# Designing a nanobody against a PqqD family protein

The target was a PqqD family protein from Bacteroidota, possibly one domain of a longer chain, and the binder was a 126-residue nanobody. All structures and outcomes here came from computation, and no affinity was measured.

Target sequence: MRLKRKLAISENGFIFDPTTGESFSTNNEGIEIIQLLNQQKSDEEIKKYFIENYDIDETGFERSYLDFVTTLRYFNLIEDEQN

Starting nanobody, numbered sequentially along the chain: QVQLVESGGGLVQAGGSLRLSCAASGRNLSTYSFGWFRQAQGKEREFVATIYASGFLMYYTNSVKGRFTISRDDATNTVYLQMNSLKPEDTAIYYCAATSRFTARTLREPEDYDYWGQGTQVTVSS

This is the structural model for those sequences.
């Protein structure tokens, strides 16, 4: 899965959707997650990256990651992939 | 139950900065999204900012974008609103709000939130 290609995403974590005129902000961790999603990494690959590169709790990361992706989908920021 | 206590309000000159804190207490606070609202004298309570439960995504009303930053510290269960480049029109009582309900709601309306603090006054002099 990836974010929609039309989004303007800044290095500072500013996200602008020109279709809706909506803007959001994300933090440094969110920027890294978005970069990995846009490289089409799987949920498991992203989790592994964070656990290996940061001193974090695995279960806590999984919850925060799923909440993040769910929120991105709710605001229609995720590109639908063809089945 | 969730209880919210705001602090950090005060008097500041235009162009100045303040950091508001919202101390949250309760169970399973990591599943909660938090918001800041404000109410100027004679006006309705208006949305300022939201930080979603993940802690990775935030949304701001247009008049504060680039000036205000919402953040959370899950270790202390505290939500912050850093307010920079303050203007007289930012004068209001600021309220912290919380909800564990993430449904088909934007969390930009007071009705989206279940728990509220009592507010802290911010006054920006010209």
């Amino acid at each position: 899965m990836r974010l929609k290609r039309k989004l303007a995403i800044s290095e500072n974590g500013f996200i602008f959707d020109p279709t809706t005129g909506e803007s959001f902000s994300t933090n440094n961790e969110g920027i890294e997650i978005i970069q990995l999603l846009n490289q089409q990494k799987s949920d498991e690959e992203i989790k592994k990256y964070f656990i290996e590169n940061y001193d974090i709790d695995e279960t806590g990361f999984e919850r925060s990651y799923l909440d993040f992706v769910t929120t991105l989908r709710y605001f229609n920021l995720i590109e639908d992939e063809q089945n | 139950q969730v209880q919210l206590v705001e602090s950090g309000g005060g008097l500041v000159q235009a162009g100045g900065s303040l950091r508001l804190s919202c101390a949250a207490s309760g169970r399973n606070l990591s599943t909660y999204s938090f918001g800041w609202f404000r109410q100027a004298q004679g006006k309705e309570r208006e949305f300022v900012a939201t930080i979603y439960a993940s802690g990775f995504l935030m949304y701001y009303t247009n008049s504060v974008k680039g000036r205000f930053t919402i953040s959370r510290d899950d270790a202390t269960n505290t939500v912050y609103l850093q307010m920079n480049s303050l203007k007289p029109e930012d004068t209001a009582i600021y309220y912290c709000a919380a909800t564990s309900r993430f449904t088909a709601r934007t969390l930009r309306e007071p009705e989206d939130y279940d728990y509220w603090g009592q507010g802290t006054q911010v006054t920006v002099s010209s």

The target's site combined a strand, E22 to T26, with neighbouring helices bearing I33, F68, T71, L72, Y74 and F75. The starting nanobody laid CDR2 across it, pairing backbone with target S25 and N27, while CDR3 reached target Y74, F75 and E22. Each candidate was made from, and compared with, the best design so far, called the current lead. All mutations were in the nanobody.

## 1. S54V + M58Q

In CDR2, S54 rested against target S64, D67 and F68, while M58 packed on target S25 and T26 and paired its backbone with S25. The candidate was far less likely to bind, by the model, and was dropped. It had no reliable pose. Branched valine may have crowded the helix, or polar glutamine may have covered the strand poorly.

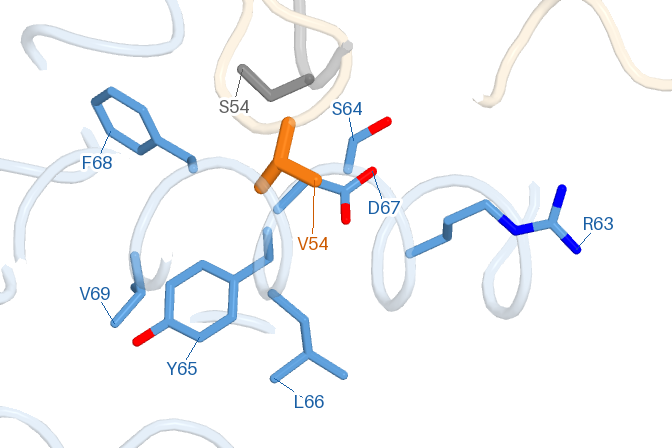
S54V laid onto the earlier pose near target S64, D67 and F68, with the old side chain gray, the new one orange and target residues blue. Each close-up shows one of several predicted models, with close polar atoms joined by dashes; the description keeps to bonds found in a majority of the models.

## 2. N28D + S30R + R101S

N28 and S30 in CDR1, and R101 in CDR3, had no steady contact with the target. Together the mutations were expected to enhance affinity, and this became the current lead. R30 formed a salt bridge with target D57, a plausible source of the gain. S101 grazed target D67, and D28 made no lasting contact. Binder F56 gained packing on target G30 but lost a backbone hydrogen bond to T26.

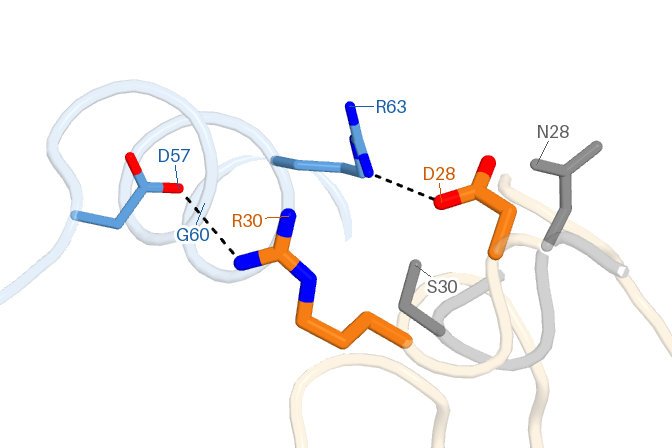
S30R and N28D with target D57, G60 and R63.

## 3. A104L + R105G

Both CDR3 residues only brushed the target, A104 at Y74 and R105 at Y74 and F75. The result was expected to be a stronger binder and took over as the current lead. L104 now packed on target Y74, while G105 kept the faint contacts. Leucine probably covered more of the aromatic ring than alanine could, though glycine may also have helped the loop settle.

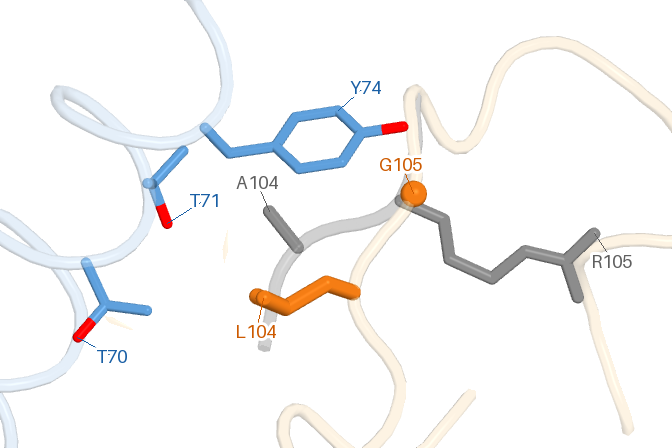
A104L and R105G with target T70, T71 and Y74.

## 4. L104M + R108M

In CDR3, L104 packed on target Y74 and R108 formed a salt bridge with target E22. Introducing the methionines was expected to reduce affinity, so the current lead stayed. M104 lost steady contact, M108 packed on target F75, and binder Y59 gained a hydrogen bond and packing with target E22. These gains apparently did not offset the lost leucine contact, the lost salt bridge, or both.

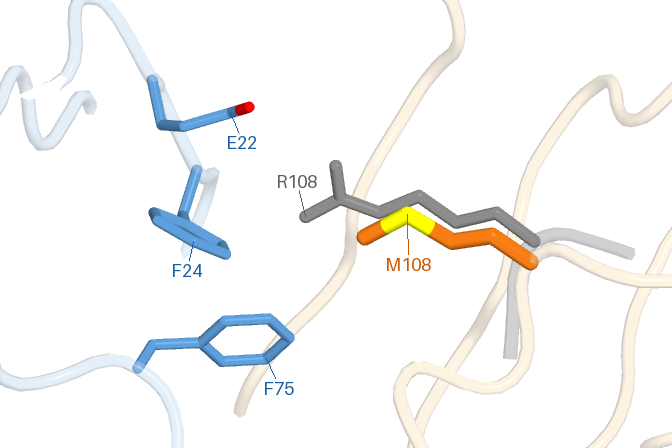
R108M with target E22, F24 and F75.

## 5. R30K + L57Y

Binder R30 paired with target D57, and binder L57 in CDR2 nestled among target F24, F68 and T71. This candidate was expected to be a much weaker binder and was set aside. The model could not place it with confidence. Lysine kept the positive charge, so the likelier problem was tyrosine, which brought bulk and a hydroxyl into a largely nonpolar patch.

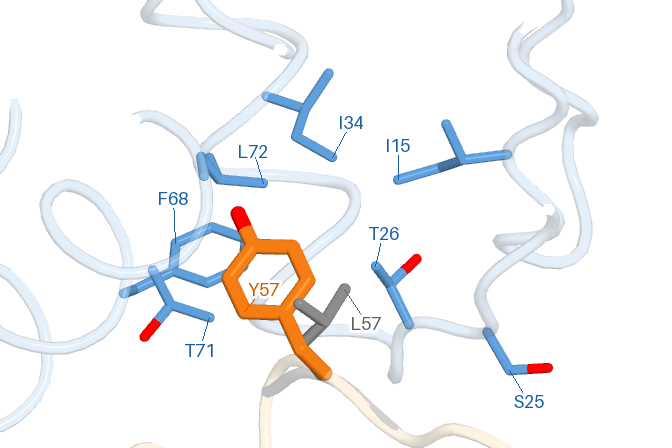
L57Y laid onto the earlier pose near target I15, F68, T71 and L72.

## 6. Y59D + T106V

Y59 in CDR2 lay along target S23 and F24, and T106 in CDR3 touched target F75. The pair was expected to reduce affinity sharply and was not kept. No dependable pose emerged. Valine resembles threonine in shape, whereas aspartate removed a ring and put negative charge near target E22, making it the more plausible cause.

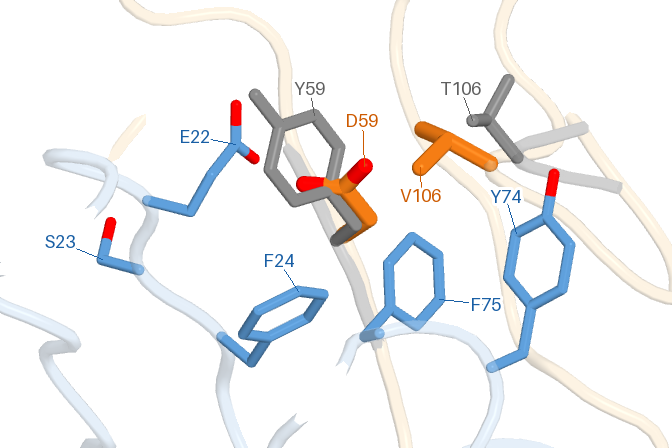
Y59D and T106V laid onto the earlier pose near target E22, S23, F24 and F75.

## 7. F56S + T106I

F56 in CDR2 packed on target E29, G30, I33, S64 and F68 and paired its backbone with N27; T106 met target F75. By the model, the candidate was much less likely to bind, and it was discarded. Its placement was uncertain. Serine probably left empty the space between helices that the ring had filled, although the isoleucine's share could not be separated.

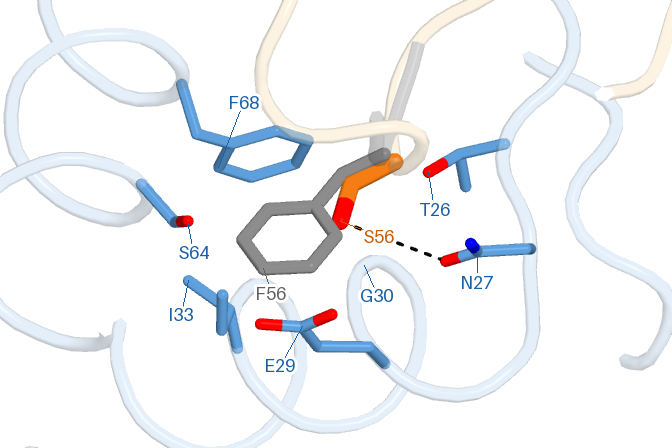
F56S with target E29, G30, I33, S64 and F68.

## 8. S54H + L57F + L104E

S54 contacted target S64, D67 and F68, L57 contacted target F24, F68 and T71, and L104 contacted target Y74. A far weaker binder was expected, leaving the current lead in place. H54 retained only target S64, E104 merely skimmed T70 and Y74, and binder F56 lost target G30. F57 extended its reach to target F75 and L77, but the losses around it suggested a poorer overall fit.

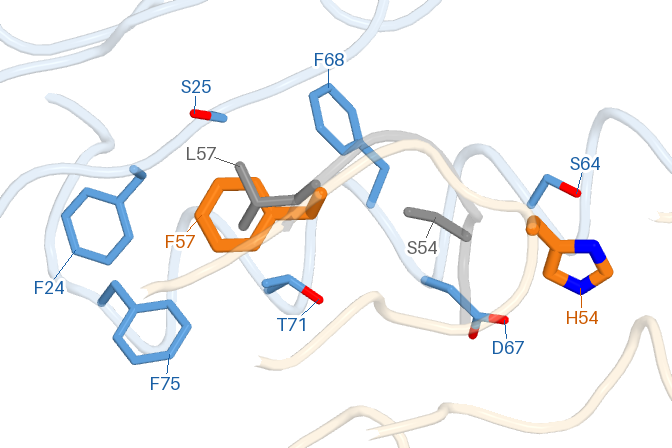
L57F and S54H with target F24, S64, D67, F68, T71 and F75.

## 9. L57I + G105N + T106Y

L57 packed on target F24, F68 and T71, G105 grazed target Y74 and F75, and T106 rested on F75. These mutations were expected to reduce affinity greatly and were not carried forward. I57 exchanged target F24 for L72, N105 only brushed Y74, and Y106 touched both F24 and F75. Isoleucine's different branching may have mattered, but the contacts did not explain so large a loss.

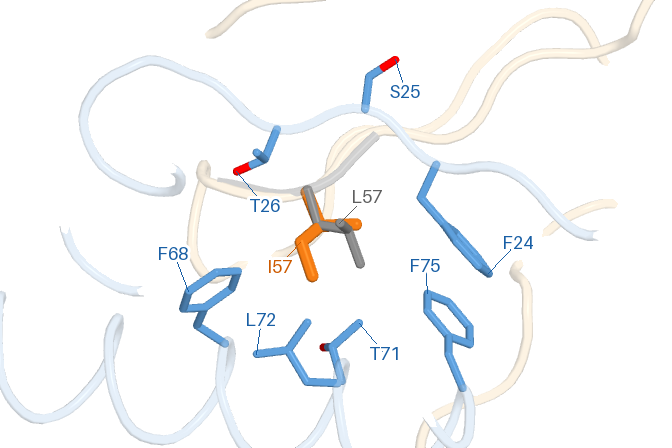
L57I with target F24, F68, T71 and L72.

## 10. Y52H + S54D

In CDR2, Y52 leaned on target T71 and F75, and S54 sat against target S64, D67 and F68. The model made this candidate far less likely to bind, and the current lead stood. No trustworthy pose was found. Aspartate may have been repelled by target D67, while histidine offered F75 a smaller, more polar ring.

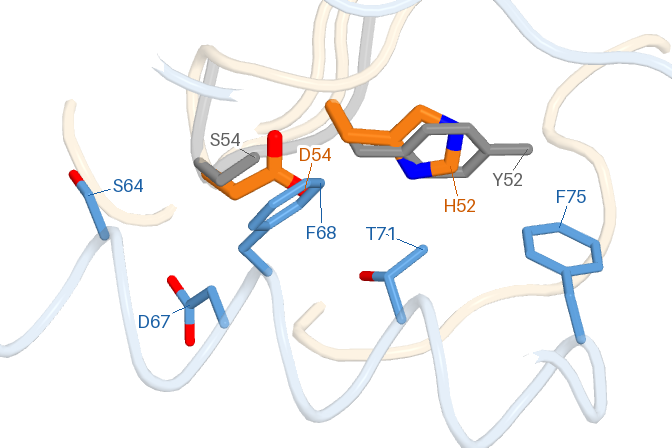
S54D and Y52H with target S64, D67, F68, T71 and F75.

## 11. F56H + T106M

F56 occupied the space bounded by target E29, G30, I33, S64 and F68, and T106 touched target F75. The candidate was expected to be a much weaker binder and was rejected. It lacked a convincing pose. If position 56 was responsible, a ring alone was not enough: target I33 and F68 would suit nonpolar phenylalanine better than histidine.

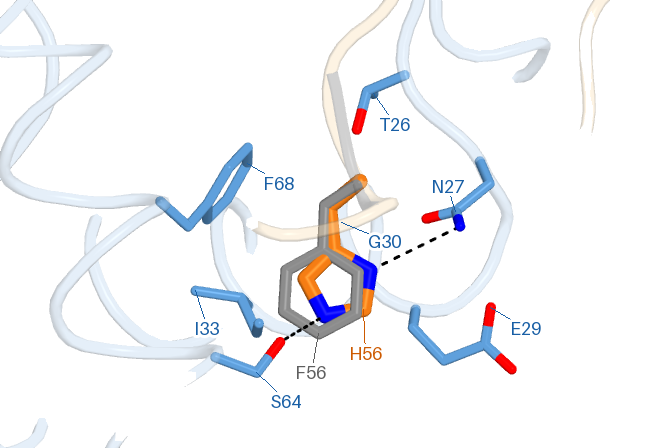
F56H with target E29, G30, I33, S64 and F68.

## 12. F56V + L104K

F56 bridged the target helices carrying I33 and F68, while L104 covered target Y74. A steep reduction in affinity was expected, so neither mutation was kept. V56 hydrogen-bonded through its backbone to target T26 and N27 and packed on N27, E29 and F68, but missed G30, I33 and S64. K104 had no steady contact. Although binder Y59 gained a hydrogen bond to target E22, polar contacts seemingly could not replace the lost packing.

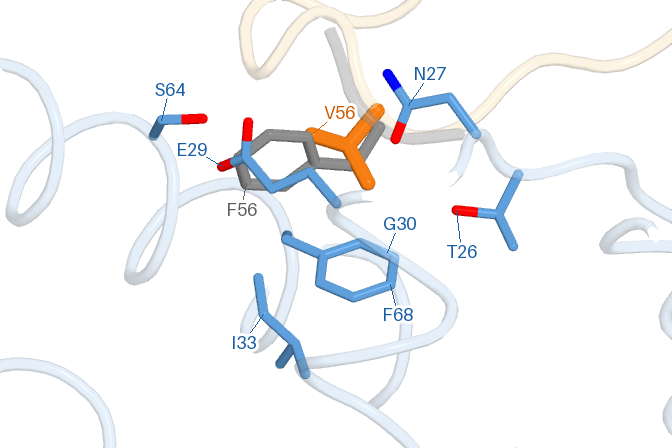
F56V with target T26, N27, E29, I33 and F68.

## 13. F56Q + G105V

F56 lay against target E29, G30, I33, S64 and F68, and G105 lightly touched target Y74 and F75. Binding was much less likely, by the model, and the current lead was unchanged. The pose could not be established. Glutamine has length but no broad nonpolar face, which probably weakened the packing; valine may also have restricted the CDR3 backbone.

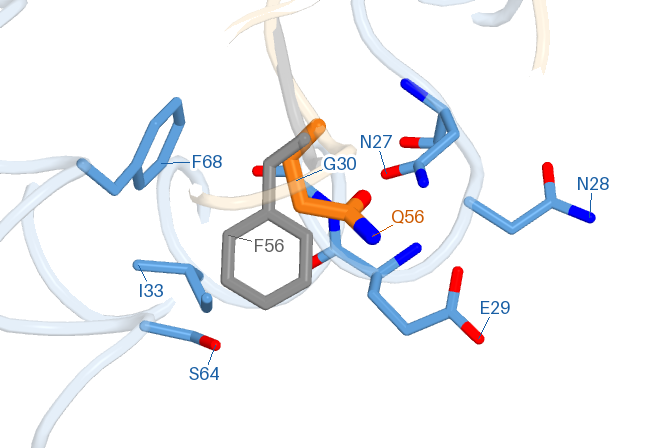
F56Q laid onto the earlier pose near target E29, G30, I33 and F68.

## 14. S54Y + Y59K

S54 fitted against target S64, D67 and F68, and Y59 against target S23 and F24. This combination was expected to give a far weaker binder and went no further. The model settled on no clear pose. Tyrosine was plausibly too large for serine's place, and flexible lysine may have been a poor substitute for a flat ring on the strand.

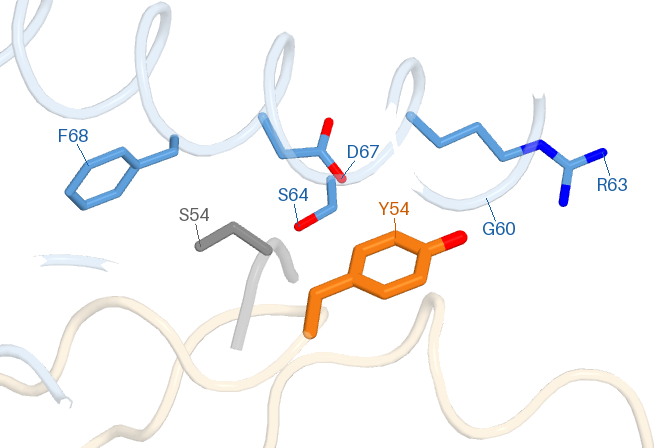
S54Y with target R63, S64, D67 and F68.

## 15. S33N + T99V

Neither binder S33 in CDR1 nor T99 in CDR3 touched the target steadily. The mutations were expected to enhance affinity, giving a new current lead. Neither new residue made steady contact either. Elsewhere, binder M58 gained target N27 and framework Y60 gained target S25, while binder Y59 and T106 lost their packing on target F24 and F75, respectively. The effect was presumably indirect, perhaps through loop shape.

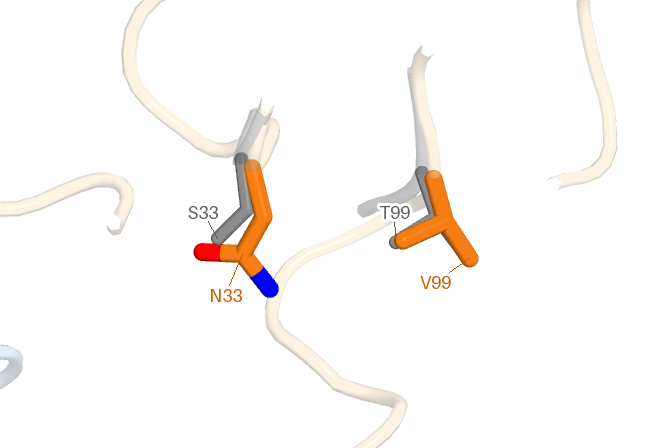
S33N and T99V, with no target residue close enough to be drawn.

## 16. M58G + S101K

M58 paired its backbone with target S25 and packed on S25, T26 and N27; S101 just reached target D67. The candidate was far less likely to bind, by the model, and was dropped. There was no credible pose to inspect. Glycine removed the side chain lying along the strand, and its flexibility may have loosened the backbone pairing.

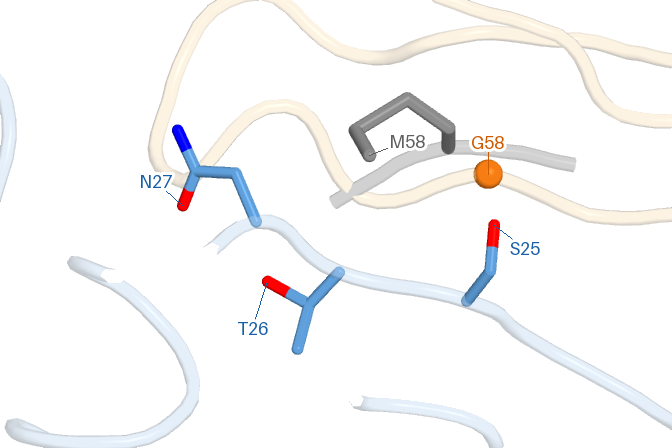
M58G with target S25, T26 and N27.

## 17. R30V + S101K

By now R30 only grazed target D57, G60 and S64, and S101 grazed target D67. A stronger binder was expected, and it became the current lead. V30 packed on target R63, while K101 packed on D67 and formed a salt bridge with it. Binder S54 and F56 lost backbone hydrogen bonds to target D67 and T26, respectively. The new charge pair plausibly helped, and lysine's acceptance here pointed to M58G as the problem in candidate 16.

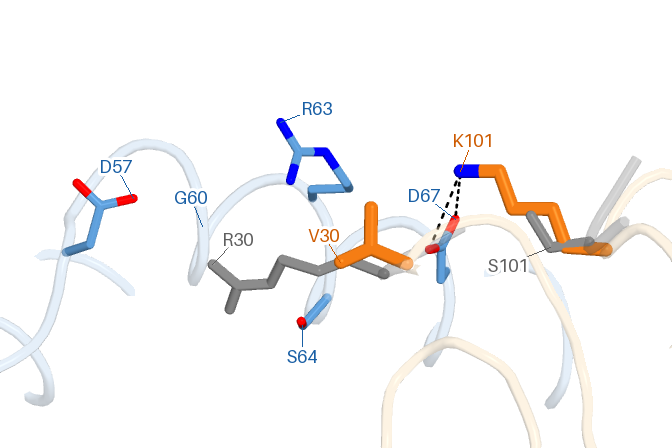
R30V and S101K with target D57, G60, R63, S64 and D67.

## 18. V30R + R108T

V30 packed on target R63, and R108 held its salt bridge with target E22. This candidate was more likely to bind, by the model, and replaced the current lead. R30 hydrogen-bonded to the backbone of target G60, despite the nearby positive charge of R63. T108 made no steady contact, and framework K65 lost its hydrogen bond to target S23.

Binder Y59, however, gained a hydrogen bond to target E22 and packing on E22 and F24. It had also engaged E22 in candidate 4, so removing R108 may have made room for it. Evidently that salt bridge was dispensable, which cast more suspicion on L104M for the earlier loss.

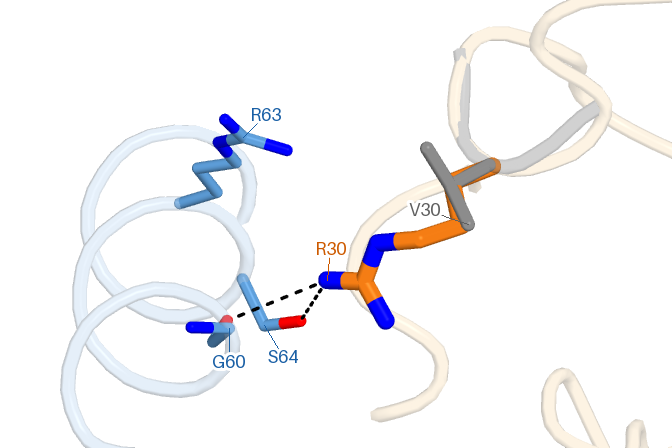
V30R with target G60, R63 and S64.

## 19. L57F + Y59H + G105L

L57 packed on target F24, F68, T71 and L72. Y59 hydrogen-bonded to target E22 and lay on E22, S23 and F24, while G105 brushed target Y74 and F75. The mutations were expected to reduce affinity markedly, and the current lead remained. The pose shifted: F57 added target F75 and L77, but H59 only skimmed S23 and F24, L105 had no steady contact, and binder K101 lost its packing on target D67. The larger ring may have displaced the nanobody, or histidine may have released its hold on the strand.

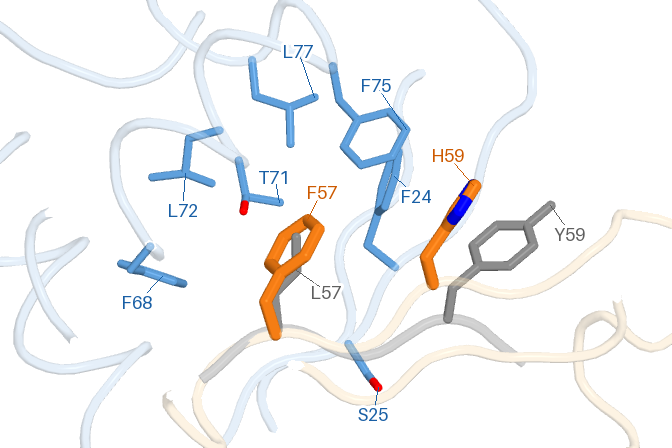
L57F and Y59H with target F24, F68, T71, L72, F75 and L77.

## What the target wants from a binder

Candidate 18 was the best design overall. It had a confidently modelled interface and was expected to be a far stronger binder than the start, from which it differed by N28D + S30R + S33N + T99V + R101K + A104L + R105G + R108T.

Final sequence: QVQLVESGGGLVQAGGSLRLSCAASGRDLRTYNFGWFRQAQGKEREFVATIYASGFLMYYTNSVKGRFTISRDDATNTVYLQMNSLKPEDTAIYYCAAVSKFTLGTLTEPEDYDYWGQGTQVTVSS

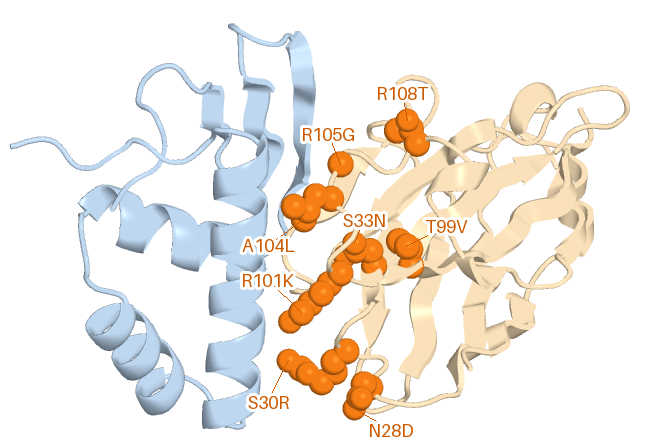
The whole final complex, with the target pale blue, the nanobody pale orange and side chains that differ from the start as orange spheres.

The predictions favored keeping CDR2 intact. Every candidate that altered it was expected to bind far more weakly, though mutations always came in groups, so individual preferences remain inferences. The favored core had a nonpolar ring at F56 against target I33 and F68, and leucine at 57 among target F24, F68, T71 and L72. Small S54 fitted against the helix, and Y52 met target T71 and F75. M58 and Y59 followed the target's strand, with backbone bonds from binder 55, 56 and 58 holding the loop alongside it.

The predicted gains came from outside this core. They favored leucine at 104 on target Y74 and lysine at 101 beside target D67, with G105 and T106 retained near target F75. Position 30 accepted arginine or valine, and position 108 did not need a charge.

The predictions argued against small or polar residues at 56, rings at 57, bulk or negative charge at 54, glycine at 58, loss of tyrosine at 59, and charge at 104. Extra contacts at one position were of little predicted value when the surrounding fit was lost.